Changing a nanobody against a Strongyloidea four helix bundle protein

Target, possibly one domain of the full protein: MYKKLINVAFSLARDLTELQQVVLSRRRGYLSFNSPFLVMGEAERDTFDRDTKKALSQLEHAIHRLSSQIAGGVLTARDEKKHLSLVVDSLNSYLKRTAKMVTDMR

Starting nanobody: QVQLQESGGGLVQAGGSLRLSCAASGQTSSIGSMGWFRQAPGKEREFVALINKDIGRTYYADSVQGRFTISRDNAETTVYLQMNSLKPEDTAVYYCAASRTVFLQTEEFFDYWGQGTQVTVSS

Folding the sequences together gives this model.
């Protein structure tokens, strides 16, 4: 059980990192002033905003689910519980930083 | 590089069933999830179903929940979509897609796409 939950946590961290890379890549298109045709159009911006908000919501729900499993007594070892609780705290912080990066885009 | 090959599309009457298959080949170790999207004429491509490669959790669009089942072959990177109780509104081109991410369901995160297979549900 512990190893399975650690693998979920790793996958969530990887997914947050991938979301950040997508946001950074698209931010270049938002802020480009070399050519208006290199900048995302209004419809593309709306689609991107919707998709990134959905991705953040999905990751938030997955982190909450992991947290509930830890709290729900699926682990008997107290040190394993403590470790995974600290990992969830780190994932929540990472989620907050990722969400801020998305909202800071204009 | 990952290649995706779909099969199993066709014509079926409303209330019928079809099973779609998607075989992945190439550098499949980089895949975190596989799933299905669909596009009806004149509409945006929409998410249908997702399965995590290692975790095995499944996710469904509300419009197909309880009617469609996504599954995988344990030995191969082959994914199946069992579509039951089909409705005319399920008529679309169905695309297999693969992502390096595990939980994300938006098409922007899917790097690999199949060619699409037509599913037509007659009334």
């Amino acid at each position: 059980m512990y190893k399975k939950l650690i693998n979920v946590a790793f996958s969530l961290a990887r997914d947050l990192t991938e979301l950040q890379q997508v946001v950074l890549s698209r931010r270049r298109g938002y802020l480009s002033f070399n050519s208006p045709f290199l900048v995302m159009g209004e419809a593309e911006r709306d689609t991107f905003d919707r998709d990134t908000k959905k991705a953040l919501s999905q990751l938030e729900h997955a982190i909450h689910r992991l947290s509930s499993q830890i709290a729900g007594g699926v682990l008997t070892a107290r040190d394993e519980k403590k470790h995974l609780s600290l990992v969830v705290d780190s994932l929540n912080s990472y989620l907050k930083r990722t969400a801020k990066m998305v909202t800071d885009m204009r | 590089q990952v290649q995706l090959q779909e099969s199993g599309g066709g014509l079926v009457q409303a209330g019928g069933s079809l099973r779609l298959s998607c075989a992945a080949s190439g550098q499949t170790s980089s895949i975190g999830s596989m799933g299905w999207f669909r596009q009806a004429p004149g509409k945006e491509r929409e998410f249908v179903a997702l399965i995590n490669k290692d975790i095995g959790r499944t996710y469904y669009a509300d419009s197909v929940q309880g009617r469609f089942t996504i599954s995988r072959d344990n030995a191969e990177t082959t994914v199946y979509l069992q579509m039951n109780s089909l409705k005319p509104e399920d008529t679309a081109v169905y695309y297999c897609a693969a992502s390096r991410t595990v939980f994300l369901q938006t098409e922007e995160f899917f790097d690999y796409w199949g060619q699409g297979t037509q599913v037509t549900v007659s009334s």

The target site is helical, with hydrophobic residues (V8, L12, L19, V22, F48, A55, L59, A62) among polar and charged ones (S11, R14, D15, E18, D51, K54, Q58, R65). The binder meets it mainly through its CDR3 loop, home to every changed position except 55 and 57, in CDR2. Numbering is sequential along each chain, not by an antibody scheme.

All structures and binding outcomes here are computed rather than measured. Each step changes the parent sequence, meaning the best binder so far.

1. Problem: Binder R100 forms a salt bridge with target E18 and a backbone hydrogen bond with R14, L104 rests on target A55 and L59, and Q105 hydrogen-bonds to target Q58. What is the likely effect of R100N/L104M/Q105E? Solution: Likely a large loss in binding. No reliable pose emerges. Removing the salt bridge may contribute, but the three changes cannot be separated.

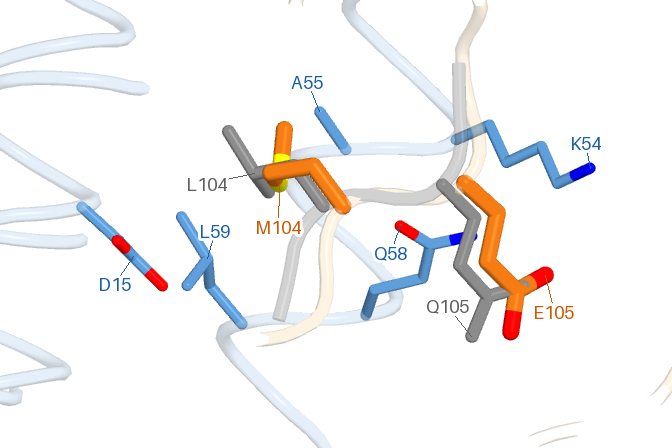
L104M/Q105E overlaid on the parent pose near target A55, Q58 and L59, with old side chains gray, new ones orange and target residues blue. Each close-up shows one of several predicted models, with close polar atoms joined by dashes; only those that persist from model to model count as bonds in the text.

2. Problem: Binder L104 lies against target A55 and L59. Where does L104E land relative to the parent sequence? Solution: Far below it in predicted binding, with no dependable placement. This hydrophobic patch probably cannot accommodate a charge.

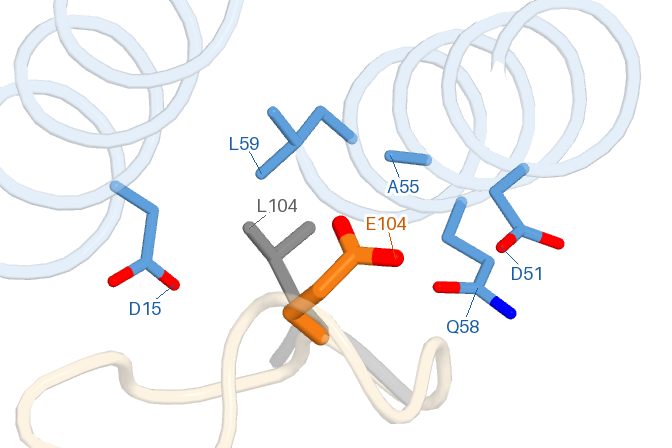
L104E overlaid on the parent pose near target A55 and L59.

3. Problem: Binder R57 sits against the like-charged target R65, V102 touches target S11 and makes a backbone hydrogen bond with D15, and T106 touches target D51. Does binding get worse or better with R57I/V102L/T106P? Solution: Much worse, most likely. The pose is too uncertain to implicate any one change.

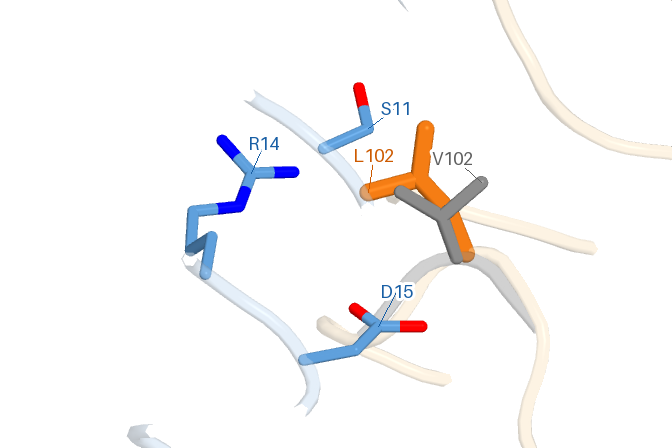
V102L beside target S11, R14 and D15.

4. Problem: Binder I55, T101 and T106 touch target V8, E18 and D51, respectively. Does I55G/T101G/T106S tend to improve or spoil binding? Solution: It is predicted to spoil it badly. No convincing complex forms in the model. Smaller side chains offer less packing surface, and the glycines may loosen the loops.

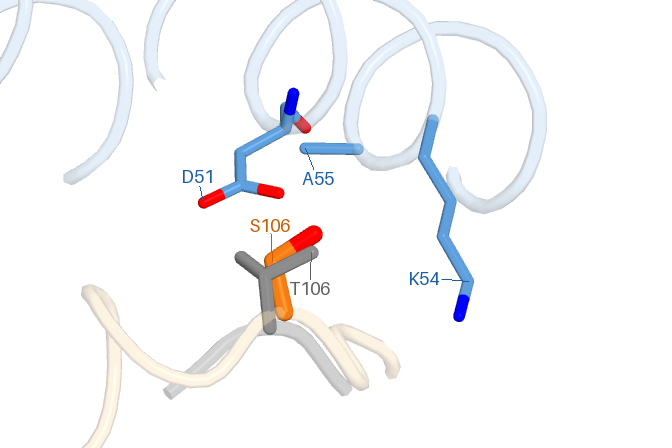
T106S overlaid on the parent pose near target D51, K54 and A55.

5. Problem: Binder T106 contacts target D51. What is the expected affinity change for T106I? Solution: An increase. I106 reaches target D51, K54 and A55. This broader packing apparently outweighs losing binder I55's contact with target V8 and one hydrogen bond from Q105 to target Q58. T106I enters the parent sequence.

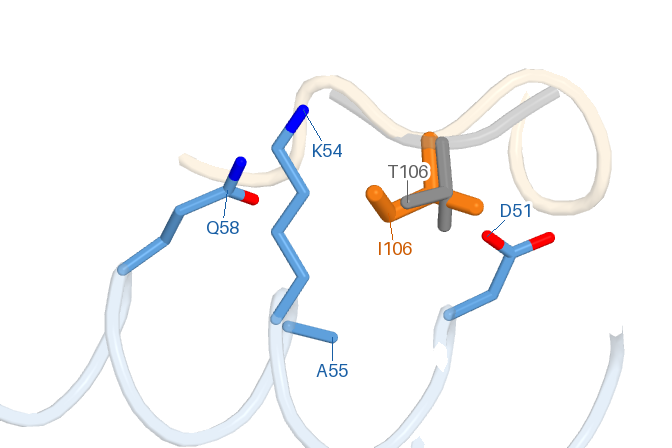
T106I beside target D51, K54 and A55.

6. Problem: Binder V102 touches target S11 and makes a backbone hydrogen bond with D15. Does V102A bind less well than the parent sequence? Solution: No, it is predicted to bind about as well. A102 keeps the bond but leaves target S11, while binder I55 regains target V8, perhaps compensating. The parent keeps V102.

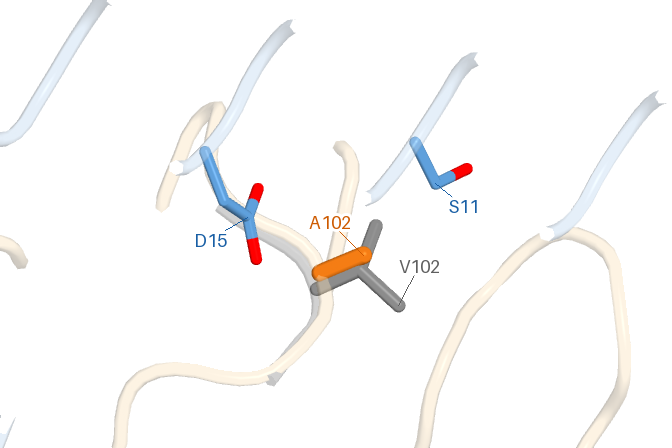
V102A beside target S11 and D15.

7. Problem: Binder R57 adjoins target R65, I106 covers target D51, K54 and A55, and E108 pairs with target R26. What is the likely effect of R57I/I106T/E108R? Solution: Likely a gain in binding. I57 only grazes target V8 and R65, T106 touches target K54, and R108 lies against target F48 and forms a salt bridge with D51. Better charge matching at 57 and 108 plausibly helps, though neither change is isolated. All three carry forward, undoing T106I.

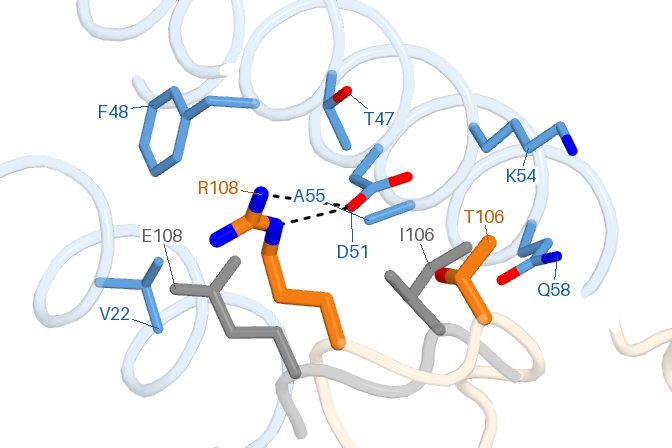
I106T/E108R beside target F48, D51 and K54.

8. Problem: Binder F103 nestles against target S11, L12 and A62, with a backbone hydrogen bond to D15. Where does F103V land relative to the parent sequence? Solution: Below it in predicted binding. V103 trades target S11 for L59 and keeps the rest, but probably fills the space less fully than the ring.

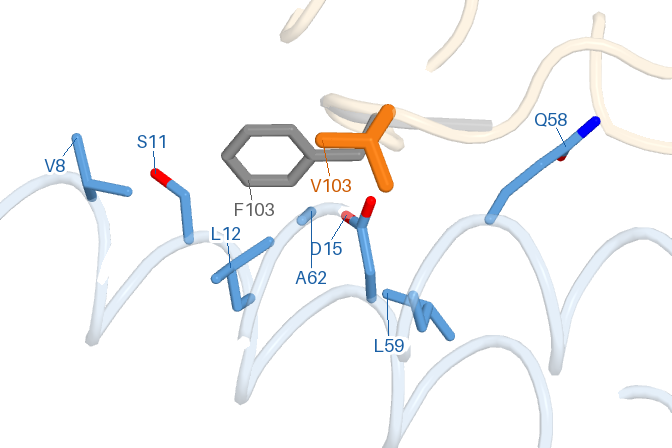
F103V among target S11, L12, L59 and A62.

9. Problem: The ring of binder F103 spans target S11, L12 and A62. Does binding get worse or better with F103L? Solution: Much worse, most likely. L103 retains only target L12 and the D15 backbone bond, although binder S30 gains a backbone bond with target R14. Losing target A62 may explain why leucine fares worse than the smaller valine.

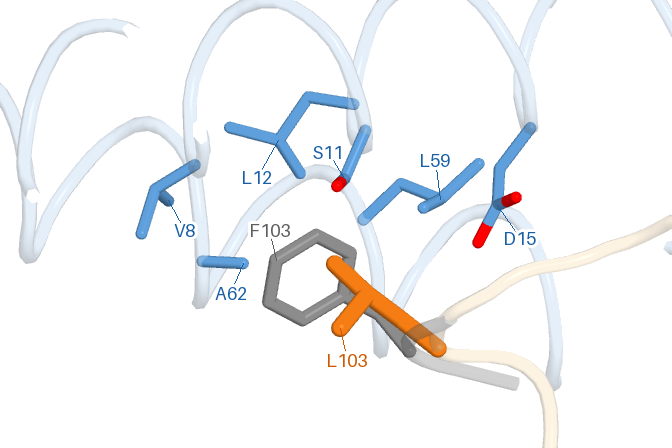
F103L among target S11, L12 and A62.

10. Problem: Binder Q105 meets target Q58 through packing and a backbone hydrogen bond. Does Q105H tend to improve or spoil binding? Solution: In the prediction, it seems to do neither. H105 preserves both interactions, suggesting that neither requires glutamine. The parent keeps Q105.

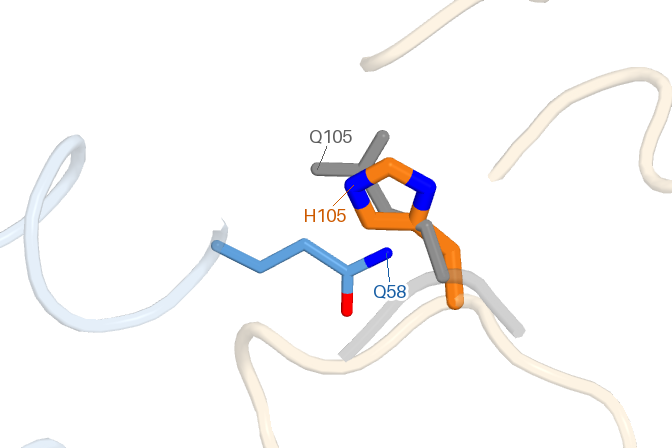
Q105H beside target Q58.

11. Problem: Binder R108 touches target F48 and pairs with D51. What is the expected affinity change for R108F? Solution: A decrease. F108 shifts to target V22 and R26, contacts that apparently cannot replace the salt bridge and original packing.

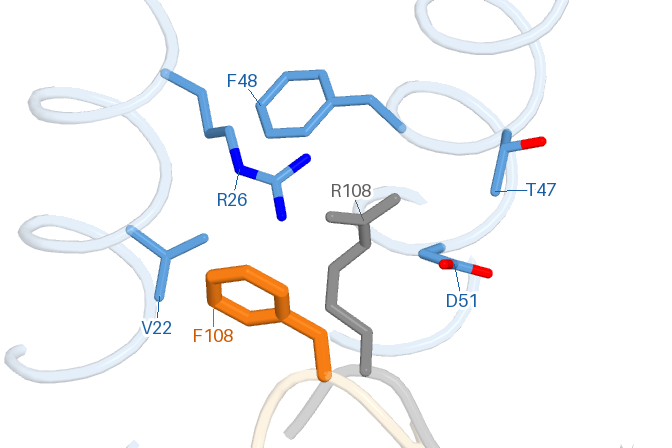
R108F among target V22, R26, F48 and D51.

12. Problem: Binder R108 engages target F48 and D51. Does R108K, which keeps the positive charge, bind less well than the parent sequence? Solution: Yes, less well, as modelled. K108 hardly reaches either residue. Arginine's longer reach and flat guanidinium group probably matter alongside its charge.

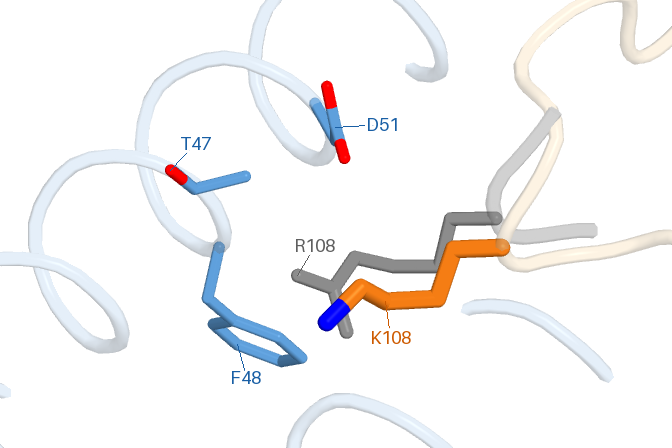
R108K beside target T47, F48 and D51.

13. Problem: Binder V102 still touches target S11 and bonds to D15 through the backbone. What is the likely effect of V102A in the present parent? Solution: Likely a gain in binding. A102 keeps the bond and loses target S11, as in step 6, so these contacts do not explain the different outcome. The changes from step 7 presumably alter the context. V102A enters the parent sequence.

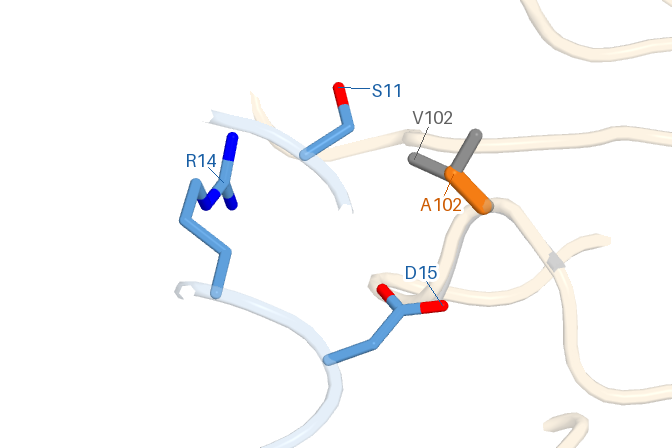
V102A beside target S11, R14 and D15.

14. Problem: Binder R100 pairs with target E18, F103 touches target S11, L12 and A62, and R108 engages target F48 and D51. Where does R100P/F103L/R108I land relative to the parent sequence? Solution: Far below it in predicted binding. P100 merely brushes target R14, L103 loses target A62, and I108 keeps the packing without the charge. Both salt bridges vanish, which may hurt, but F103L alone already costs heavily in step 9.

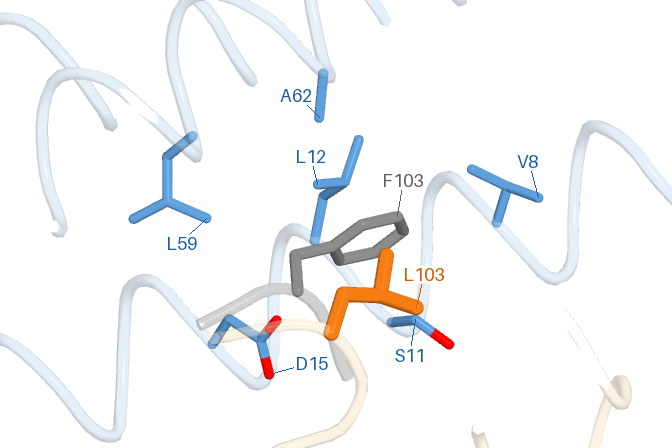
F103L among target S11, L12, D15 and A62.

15. Problem: Binder R108 rests on target F48 and forms a salt bridge with D51. Does binding get worse or better with R108W? Solution: Worse, most likely. W108 covers target V22, F48 and D51, while binder T106 moves from target K54 to D51. Extra bulk seems a poor substitute for the charge pair.

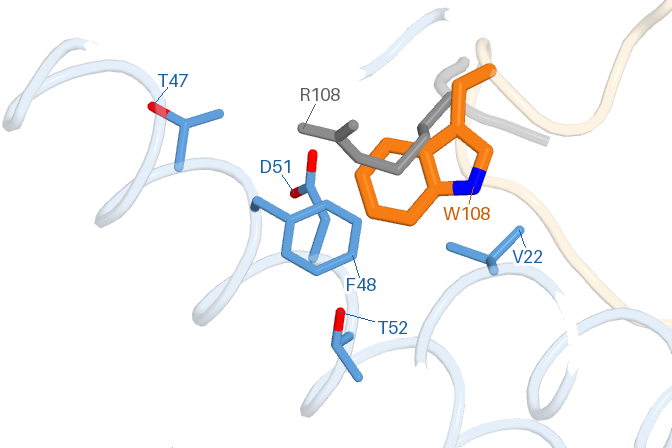
R108W among target V22, F48 and D51.

16. Problem: Binder F103 contacts target S11, L12 and A62. Does F103T tend to improve or spoil binding? Solution: It is predicted to spoil it severely. T103 adds a second hydrogen bond to target D15 but loses all the ring's packing, and neighboring loop contacts shift. A polar bond apparently cannot repay the lost hydrophobic burial.

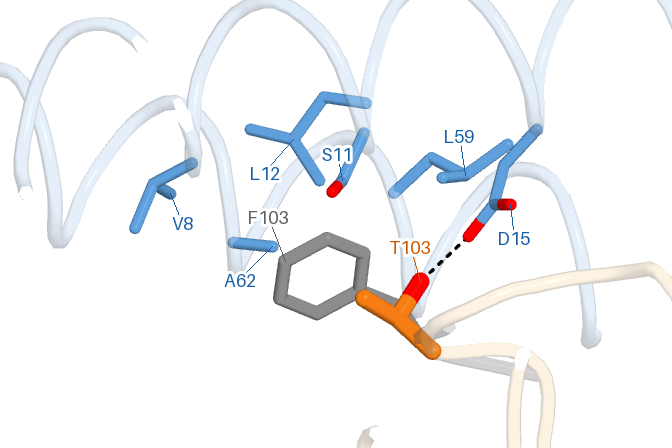
F103T among target L12, D15 and A62.

17. Problem: Binder F103 touches target S11, L12 and A62. What is the expected affinity change for F103L alone, now that the parent carries A102? Solution: A large decrease. L103 again holds only target L12 and the D15 backbone bond. Binder A102 picks up target S11, but this seemingly cannot make up for the ring.

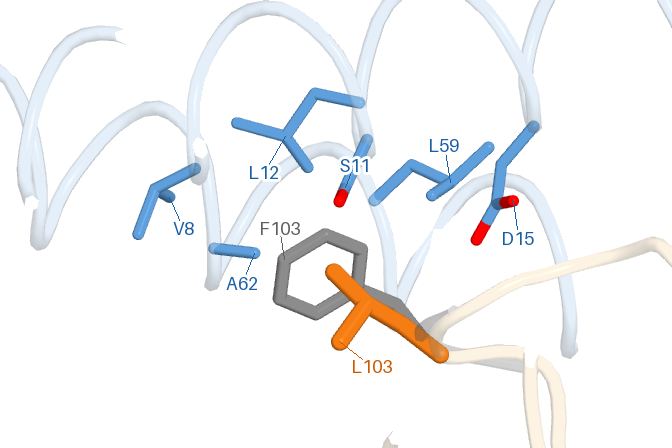
F103L among target S11, L12, D15 and A62.

18. Problem: Binder I57 only skims target V8 and R65. Does I57T bind less well than the parent sequence? Solution: Yes, it is predicted to bind less well. T57 makes no consistent target contact. Light hydrophobic contact may be useful here, though such faint interactions explain little.

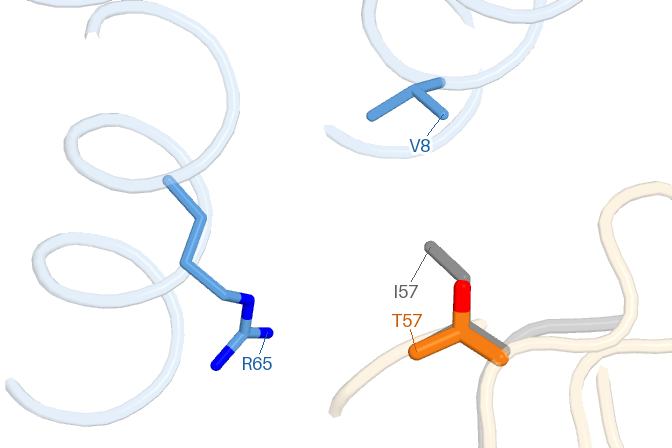
I57T beside target V8 and R65.

The best design comes from step 13. It carries R57I/V102A/E108R, has a confidently modelled interface, and is predicted to bind far better than the starting nanobody.

Final sequence: QVQLQESGGGLVQAGGSLRLSCAASGQTSSIGSMGWFRQAPGKEREFVALINKDIGITYYADSVQGRFTISRDNAETTVYLQMNSLKPEDTAVYYCAASRTAFLQTERFFDYWGQGTQVTVSS

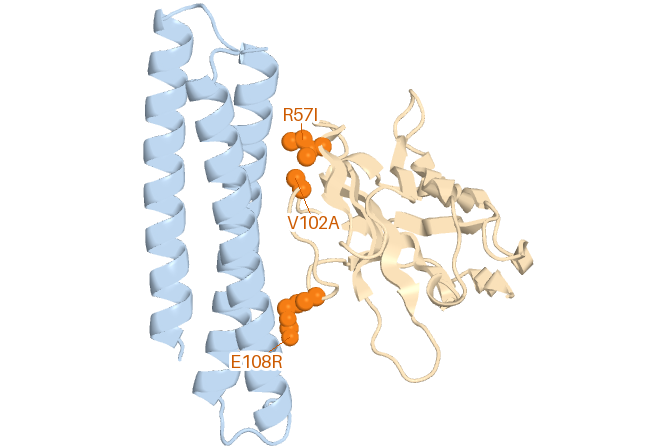
The final complex, with the target pale blue, the binder pale orange and the R57I/V102A/E108R side chains as orange spheres.

The predictions favor a CDR3 with a hydrophobic center: binder F103 against target S11, L12 and A62, L104 against target A55 and L59, and the untested F109 against target L19, V22 and A55. Backbone hydrogen bonds tie binder 102 and 103 to target D15, and 105 to target Q58. Arginines meet the acidic flanks, binder R108 pairing with target D51 and R100, never changed alone, with target E18.

Elsewhere on the binder, they favor isoleucine over threonine at 57 and, in the later background, alanine at 102. Position 105 accepts glutamine or histidine. Isoleucine at 106 helps the starting design, although the best design has threonine. The changes they disfavor are smaller, nonaromatic side chains at 103, a negative charge at 104, and lysine or an aromatic ring in place of R108.